User: The surface in question is the N-terminal strand and neighbouring helix of TsaE, the ATPase subunit of the Flavobacteriaceae tRNA threonylcarbamoyltransferase complex. How does this minibinder cover it?

Target: MNIIYNIEDLDDIAKLLVSQAKSNLILFHGDMGVGKTTLIKAILKHLGCNADSKSPTFSIVEEYNCQAGSLVYHMDCYRLENEEEAYEMGLYEYFDEEHLTLIEWPSRISAMLPDSGLNVYLEFVDPDTRKISLK

Starting binder: SPGEEEALERRREIMLEMLGALFDAAQNKEIEDVTFLVRFLRDAPDDEEAGARLLREIAAAIPGIDADRLVASFRELMAQ

Backbone model:
């Protein structure tokens, strides 16, 4: 299934994706600069997460304290060297289905990912328009 | 105004629940383009007549949806 959206629709796309993430795992696919991080920020805003609640470290995983005391994780796998590194860091612990986990570059850790995640594929359509495909 | 914005957000939340069933129906009927769900979520919370028109378009796009029941449920929610 796919949706074509403009930047003005961003907040509504974020709400829709959260509502469809039944396993609390959203996997963002797409080229550098397509808008994965921008969409993740819209999701964090929708959930009442603020910048002061994230971990202050340079880790691959950022933890957010959000509305009603919920926890949300943002994982950016772009700079992982290999999946052995991901296992040594214990990244599989973040796939608990109890906390929403948002993953950029999930192909870097494909062997440890559960099959239950919502896969979001972002593509350029024009400068202000994107297409998402949900699988 | 804060009160108006709260009412708008509450309606968006209720409409997300309605859309969950429509999303599942679209998936079961192999409807590929579901951009109409985003248009409904954007426009319907503060314009009952636009919402009703969009729901009839959605029902026409997804086989087996009872448009009259869907619109009636939506109007009942908007009246609260």
């Amino acid at each position: 299934m796919n949706i074509i959206y403009n930047i003005e629709d961003l907040d509504d796309i974020a709400k829709l994706l959260v509502s469809q993430a039944k396993s609390n795992l959203i996997l963002f696919h797409g080229d550098m600069g397509v808008g994965k991080t921008t969409l993740i920020k819209a999701i964090l805003k929708h959930l009442g997460c603020n910048a002061d609640s994230k971990s202050p470290t340079f880790s691959i995983v950022e933890e957010y304290n959000c509305q009603a005391g919920s926890l949300v994780y943002h994982m950016d796998c772009y700079r992982l060297e290999n999946e052995e590194e991901a296992y040594e860091m214990g990244l599989y612990e973040y796939f608990d289905e109890e906390h929403l986990t948002l993953i950029e570059w999930p192909s870097r850790i494909s062997a440890m990912l559960p099959d239950s995640g919502l896969n979001v594929y972002l593509e350029f359509v024009d400068p202000d328009t994107r297409k998402i495909s949900l699988k | 105004s804060p009160g108006e914005e709260e009412a708008l957000e509450r309606r968006r939340e209720i409409m997300l629940e309605m859309l969950g069933a429509l999303f599942d129906a679209a998936q079961n009927k192999e409807i590929e383009d579901v951009t109409f769900l985003v248009r409904f979520l954007r426009d319907a919370p503060d314009d009952e007549e636009a919402g009703a028109r969009l729901l009839r378009e959605i029902a026409a796009a997804i086989p087996g949806i009872d448009a009259d029941r869907l619109v009636a449920s939506f109007r009942e929610l908007m009246a609260q």

Advisor: Its strand runs along target Asn2 and Ile4, while its first helix lies across target Met1, Lys15 and Gln20. All structures and binding effects here are computed predictions, not measurements.

User: What does p.Gly20Ser/p.Phe23His/p.Leu37Arg do to the binder? Helical Gly20 grazes target Gln20, Phe23 rests on target Met1, Gln20 and Leu134, and strand residue Leu37 has no regular partner.

Advisor: This mutant is predicted to be strongly deleterious. No reliable binding pose emerges, and the three replacements cannot be separated.

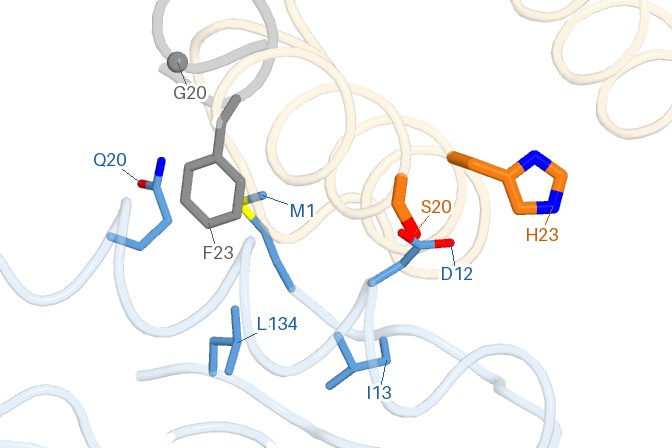
Replacements p.Phe23His/p.Gly20Ser near target Met1, Gln20 and Leu134, with old side chains gray, new ones orange and target residues blue. Throughout, dashed lines are the polar contacts of just the one model drawn; the text follows the consensus of the predictions, so the two can differ.

User: And p.Phe23His/p.Ala26Leu/p.Glu32Asp? Helical Ala26 brushes target Met1, and loop residue Glu32 pairs its backbone with target Asn2.

Advisor: The predicted effect is strongly deleterious, with no dependable pose. Histidine, smaller and more polar than phenylalanine, may suit the greasy Met1 patch poorly.

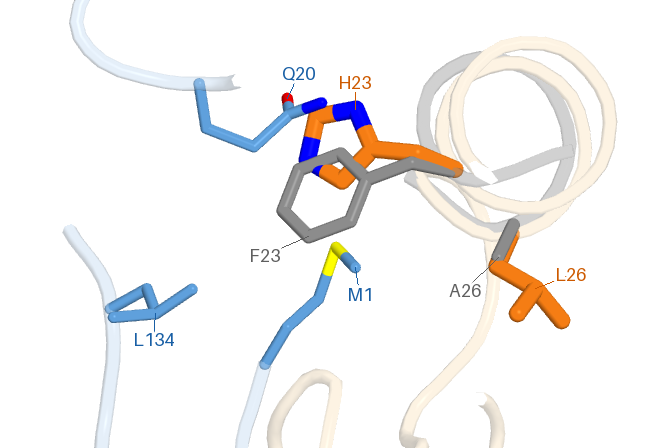
Replacements p.Phe23His/p.Ala26Leu near target Met1, Gln20 and Leu134.

User: What about just p.Phe23His/p.Leu37Arg, where only Phe23 steadily touches the target?

Advisor: The pair is predicted to be deleterious, and placement is again uncertain. Suspicion falls on the shared histidine, though it is not isolated.

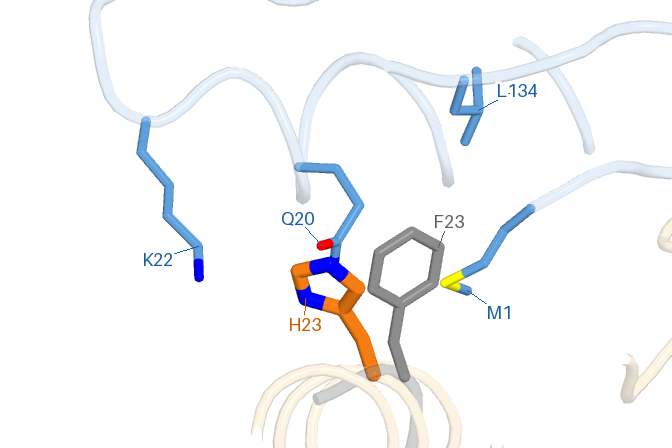
Replacement p.Phe23His near target Met1, Gln20, Lys22 and Leu134.

User: In the loop, Ile31 skims target Met1 and Asp33 skims target Asn2. How does p.Ile31Met/p.Asp33Ile fare?

Advisor: It is predicted to be severely deleterious, leaving no credible pose. Such light contacts don't explain that; perhaps the loop positions the strand.

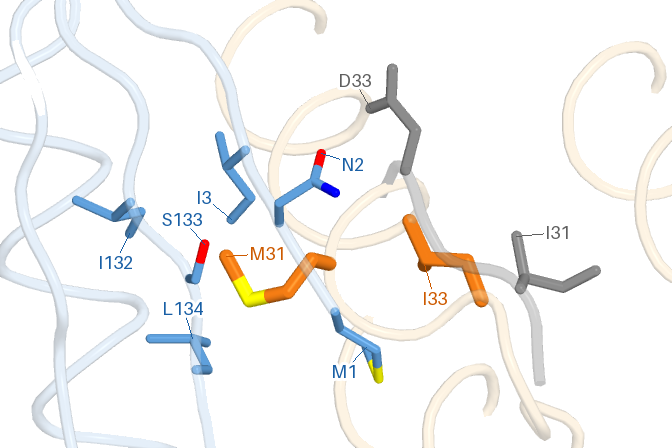
Replacements p.Ile31Met/p.Asp33Ile near target Met1, Asn2 and Ile3.

User: Consider p.Phe23His/p.Glu32Asp/p.Arg42Asp. Beyond the contacts of Phe23 and Glu32, loop residue Arg42 forms a salt bridge with target Asp9.

Advisor: A strongly deleterious effect is predicted, without a settled pose. Charge reversal near Asp9 could compound the loss of phenylalanine.

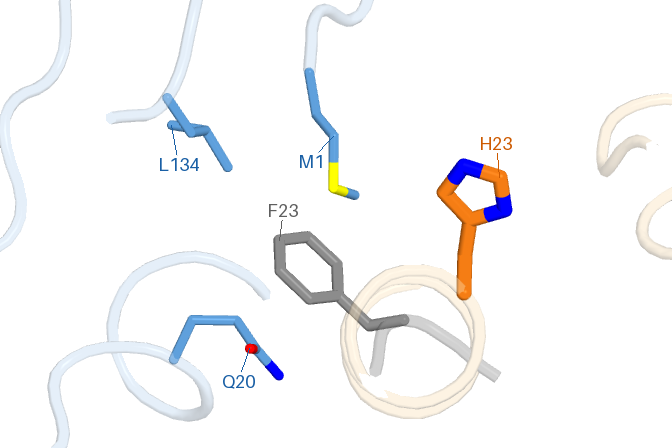
Replacement p.Phe23His near target Met1, Gln20 and Leu134.

User: Along the helix, Leu16 meets target Lys15, Gly20 grazes target Gln20, and Gln27 meets target Met1. What of p.Leu16Phe/p.Gly20Ala/p.Gln27Met?

Advisor: This mutant is predicted to be neutral, so the parent sequence stays. Phe16 additionally reaches target Leu16 and Ser19, while Ala20 and Met27 keep the old contacts. Broader coverage apparently adds little here.

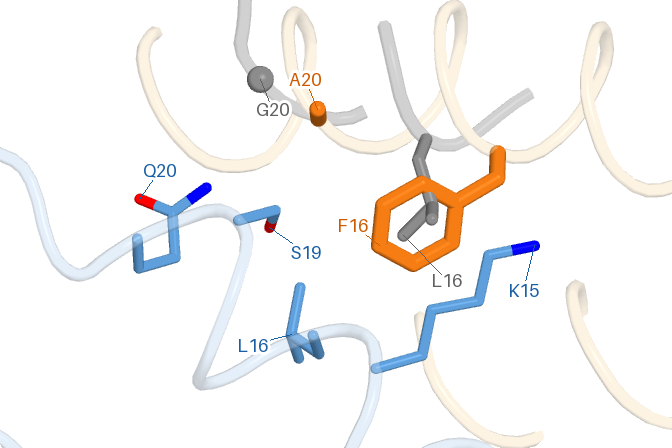
Replacements p.Leu16Phe/p.Gly20Ala near target Lys15, Leu16, Ser19 and Gln20.

User: How about p.Gly20Ser/p.Leu37Arg/p.Leu41Asp? Gly20 and Leu37 offer little contact, and loop residue Leu41 leans on target Asp12.

Advisor: It is predicted to be strongly beneficial and becomes the parent sequence. The binder shifts: Ser20 hydrogen-bonds to target Ser19, Arg37 lies against target Ile4, and binder Leu16 and Leu19 reach target Leu16. The new seating may outweigh Asp41 approaching the like-charged target Asp9, but no single replacement earns the credit.

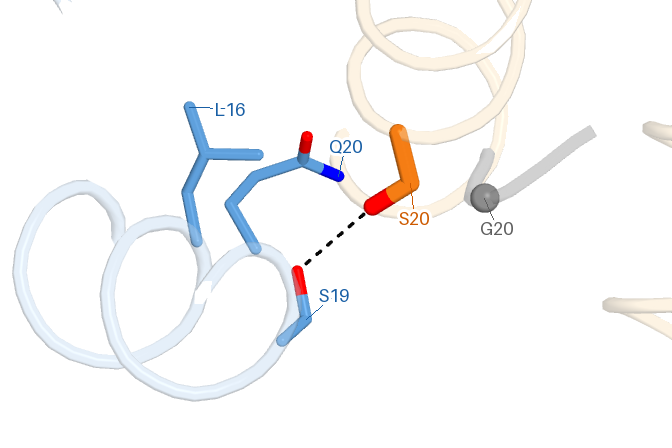
Replacement p.Gly20Ser near target Leu16, Ser19 and Gln20.

User: From there, what does p.Ser20Gly/p.Phe23His/p.Arg37Pro do? Ser20 and Arg37 have those contacts, and Phe23 now also touches target Ile3.

Advisor: The mutant is predicted to be highly deleterious, with no trustworthy pose. Glycine removes the hydroxyl, and proline may distort the strand.

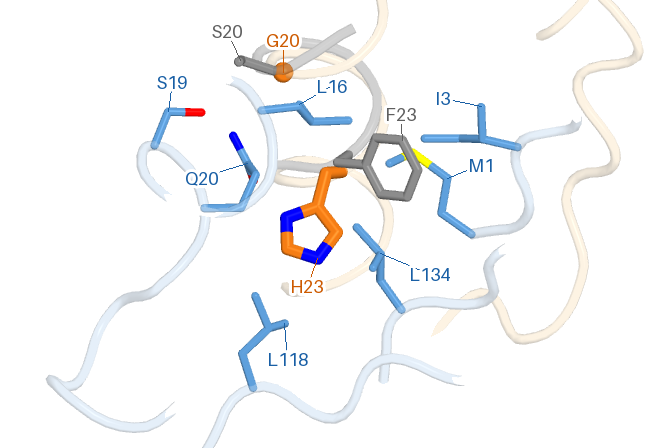
Replacements p.Phe23His/p.Ser20Gly near target Met1, Ser19, Gln20 and Leu134.

User: And p.Glu32Asp/p.Phe36Leu? Glu32 now lacks a partner, while strand residue Phe36 covers target Met1 and pairs its backbone with target Asn2 and Ile4.

Advisor: This pair is predicted to be beneficial and joins the parent sequence. Leu36 keeps those contacts, and the backbone of Asp32 hydrogen-bonds to target Asn2, possibly securing the strand's entrance.

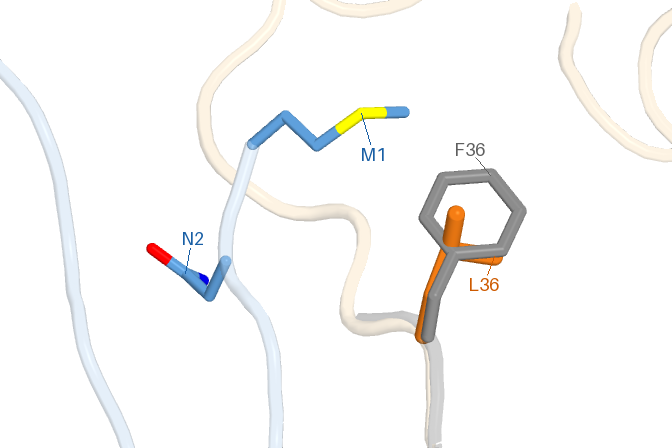
Replacement p.Phe36Leu near target Met1 and Asn2.

User: What about p.Ser20Ala/p.Phe23His/p.Arg37Glu? Ser20 bonds to target Ser19 and Gln20, Phe23 fills the Met1 patch, and Arg37 touches target Ile4.

Advisor: The prediction is deleterious. Glu37 still touches Ile4 and His23 gains a hydrogen bond to Gln20, but His23 leaves target Ile3 and Ala20 loses both bonds. The new polar contact apparently cannot compensate.

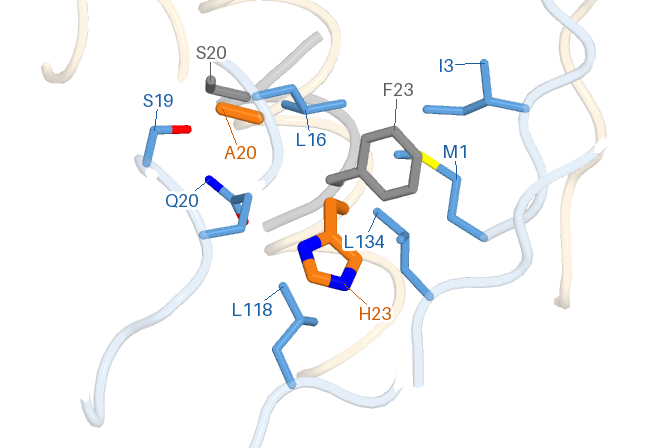
Replacements p.Phe23His/p.Ser20Ala near target Met1, Ile3, Ser19 and Gln20.

User: Consider p.Asp32Asn/p.Val38His/p.Phe40Met. Asp32 bonds to target Asn2, strand residue Val38 pairs with target Ile4, and loop residue Phe40 lies on target Asp9 and Asp12.

Advisor: Together they are predicted to be strongly deleterious, and no convincing pose remains. Losing a strand-favoring valine and an aromatic ring may loosen this edge.

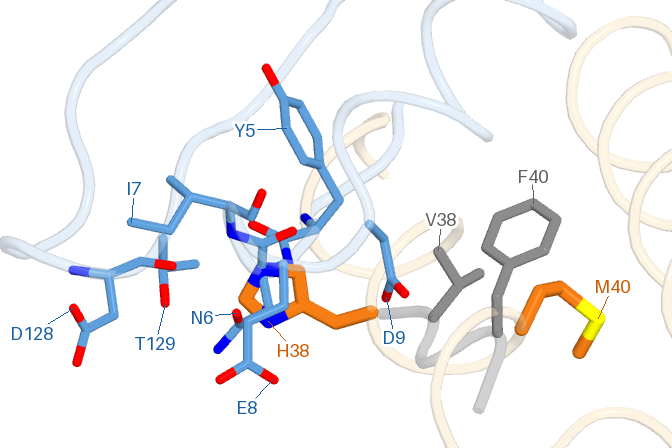
Replacements p.Val38His/p.Phe40Met near target Tyr5, Asn6, Glu8 and Asp9.

User: What of p.Ser20Lys/p.Gln27Leu/p.Val38Ile? Ser20 has its hydrogen bonds, Gln27 grazes target Gln20, and Val38 pairs with target Ile4.

Advisor: This one is predicted to be deleterious. Leu27 reaches target Lys135 and Ile38 adds target Ile3, but Lys20 merely leans on target Ser19. The lost hydrogen bonds may matter more than the added packing.

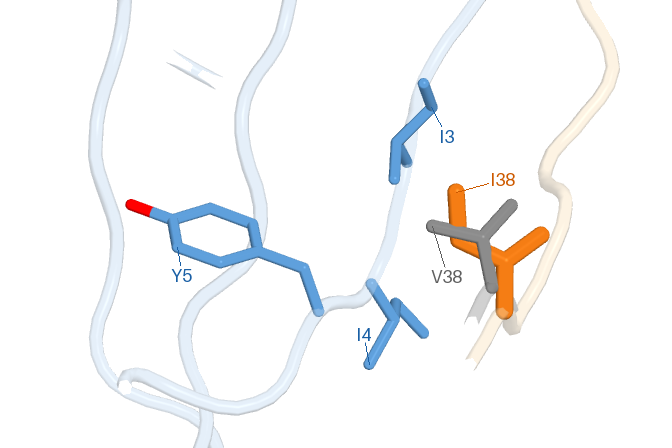
Replacement p.Val38Ile near target Ile3, Ile4 and Tyr5.

User: And p.Val34Arg/p.Thr35Asn/p.Leu36Phe? Val34 and Leu36 cover target Met1, Thr35 touches target Ile4, and all three bond to target Asn2.

Advisor: A severely deleterious result is predicted, with the pose unresolved. Phe36 is compatible with earlier poses, so losing two β-branched strand residues is the likelier cause.

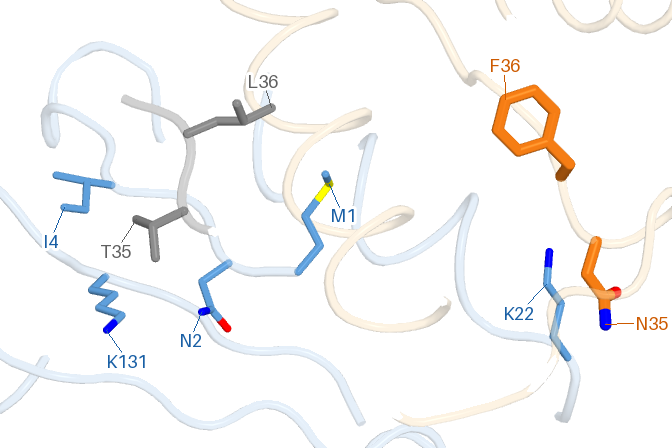
Replacements p.Leu36Phe/p.Thr35Asn near target Met1, Asn2 and Ile4.

User: How does p.Arg12Ile/p.Leu19Met/p.Phe23His fare? On the helix, Arg12 touches target Asp12, Leu19 touches target Ile3 and Leu16, and Phe23 fills its patch.

Advisor: It is predicted to be strongly deleterious. Ile12 still meets Asp12 and Met19 adds target Met1, but His23 only brushes Met1 and binder Ser20 loses its bonds. The helix seems to lose its anchor.

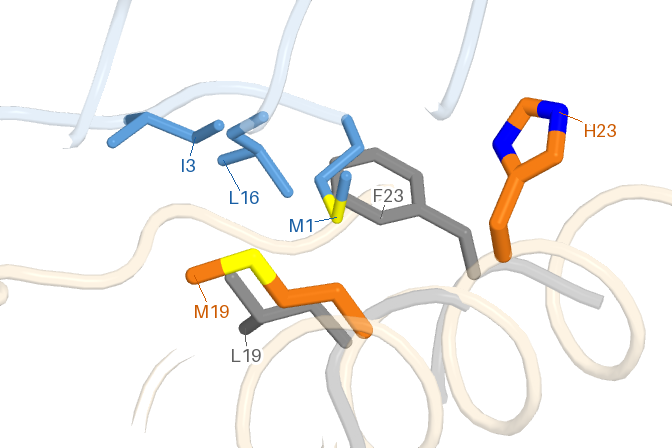
Replacements p.Phe23His/p.Leu19Met near target Met1, Ile3 and Leu16.

User: What about p.Leu36Val/p.Ala52Glu? Leu36 covers target Met1, while Ala52, in the second helix, has no regular partner.

Advisor: The pair is predicted to be deleterious. Val36 keeps the backbone pairing but loses Met1, probably because it is too short. Glu52 makes no steady contact, though it could affect the fold.

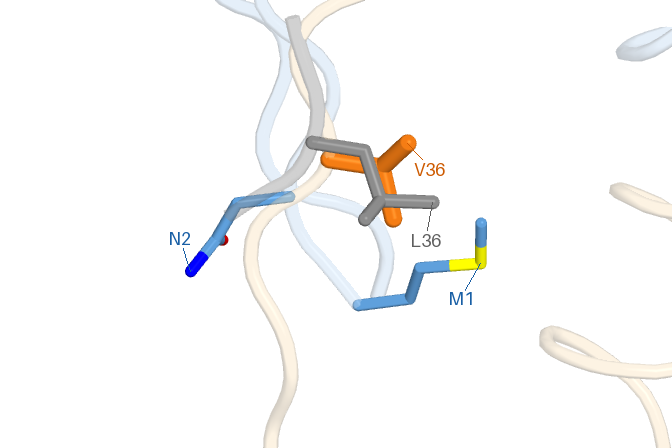
Replacement p.Leu36Val near target Met1 and Asn2.

User: And p.Leu19Phe/p.Phe23Leu/p.Phe40Tyr? Leu19 and Phe23 share target Ile3, Phe23 also reaches target Leu134, and Phe40 lies on target Asp9 and Asp12.

Advisor: This mutant is predicted to be highly deleterious. Phe19 loses Ile3, Leu23 gains target Leu16 but loses Leu134, and Tyr40 retains only a backbone bond to Asp9. Shape appears to matter alongside hydrophobicity.

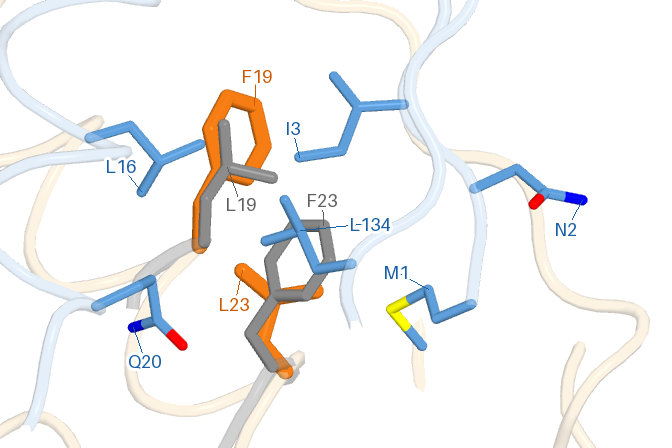
Replacements p.Phe23Leu/p.Leu19Phe near target Met1, Ile3, Leu16 and Leu134.

User: What does p.Ala26Leu/p.Asn28Glu/p.Leu36Phe do? Ala26 and Leu36 touch target Met1, and helical Asn28 has no partner.

Advisor: It is predicted to be beneficial and is carried forward. Leu26 and Phe36 both contact Met1, Glu28 stays free, and binder Phe23 trades target Ile3 for Leu118. Larger side chains may enclose Met1 better, though none is isolated.

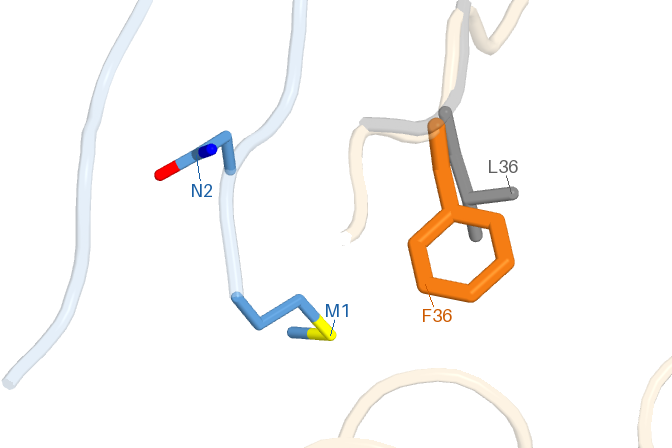
Replacement p.Leu36Phe near target Met1 and Asn2.

User: Which design is best overall?

Advisor: That last mutant, with a confidently modelled interface and a large predicted improvement over the start. It carries p.Gly20Ser/p.Ala26Leu/p.Asn28Glu/p.Glu32Asp/p.Leu37Arg/p.Leu41Asp.

Final binder: SPGEEEALERRREIMLEMLSALFDALQEKEIDDVTFRVRFDRDAPDDEEAGARLLREIAAAIPGIDADRLVASFRELMAQ

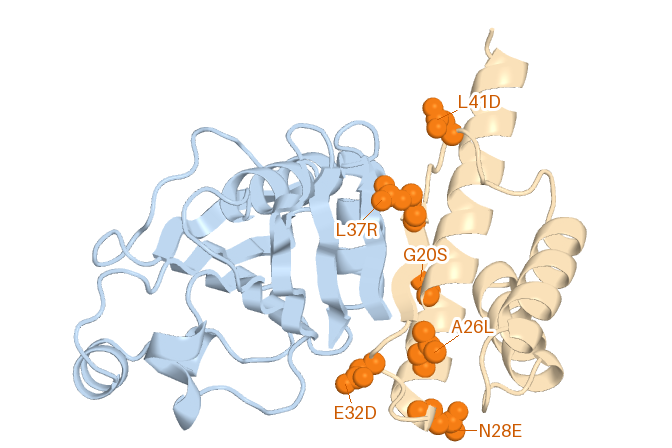
The final complex, with the target pale blue, the binder pale orange and side chains differing from the start as orange spheres.

User: What does this target want from a binder?

Advisor: The predictions favor a strand at binder positions 34 to 38 paired with target Asn2 and Ile4, retaining β-branched residues at 34, 35 and 38. They favor hydrophobic cover for target Met1 from binder Phe23, Leu26 and phenylalanine or leucine at 36. On the helix, Leu16 and Leu19 meet target Leu16, and Ser20 supplies a small hydrogen-bonding group near target Ser19 and Gln20. Binder Arg12 and Arg39 complement the target's acidic Asp12, Glu8 and Asp9, with Phe40 packed alongside.

The predictions disfavor replacing binder Phe23 or Ser20, shortening position 36 to valine, putting proline in the strand, or altering Ile31 and Asp33 together. Each warning rests on combined replacements, and the one against histidine at 23 recurs most consistently.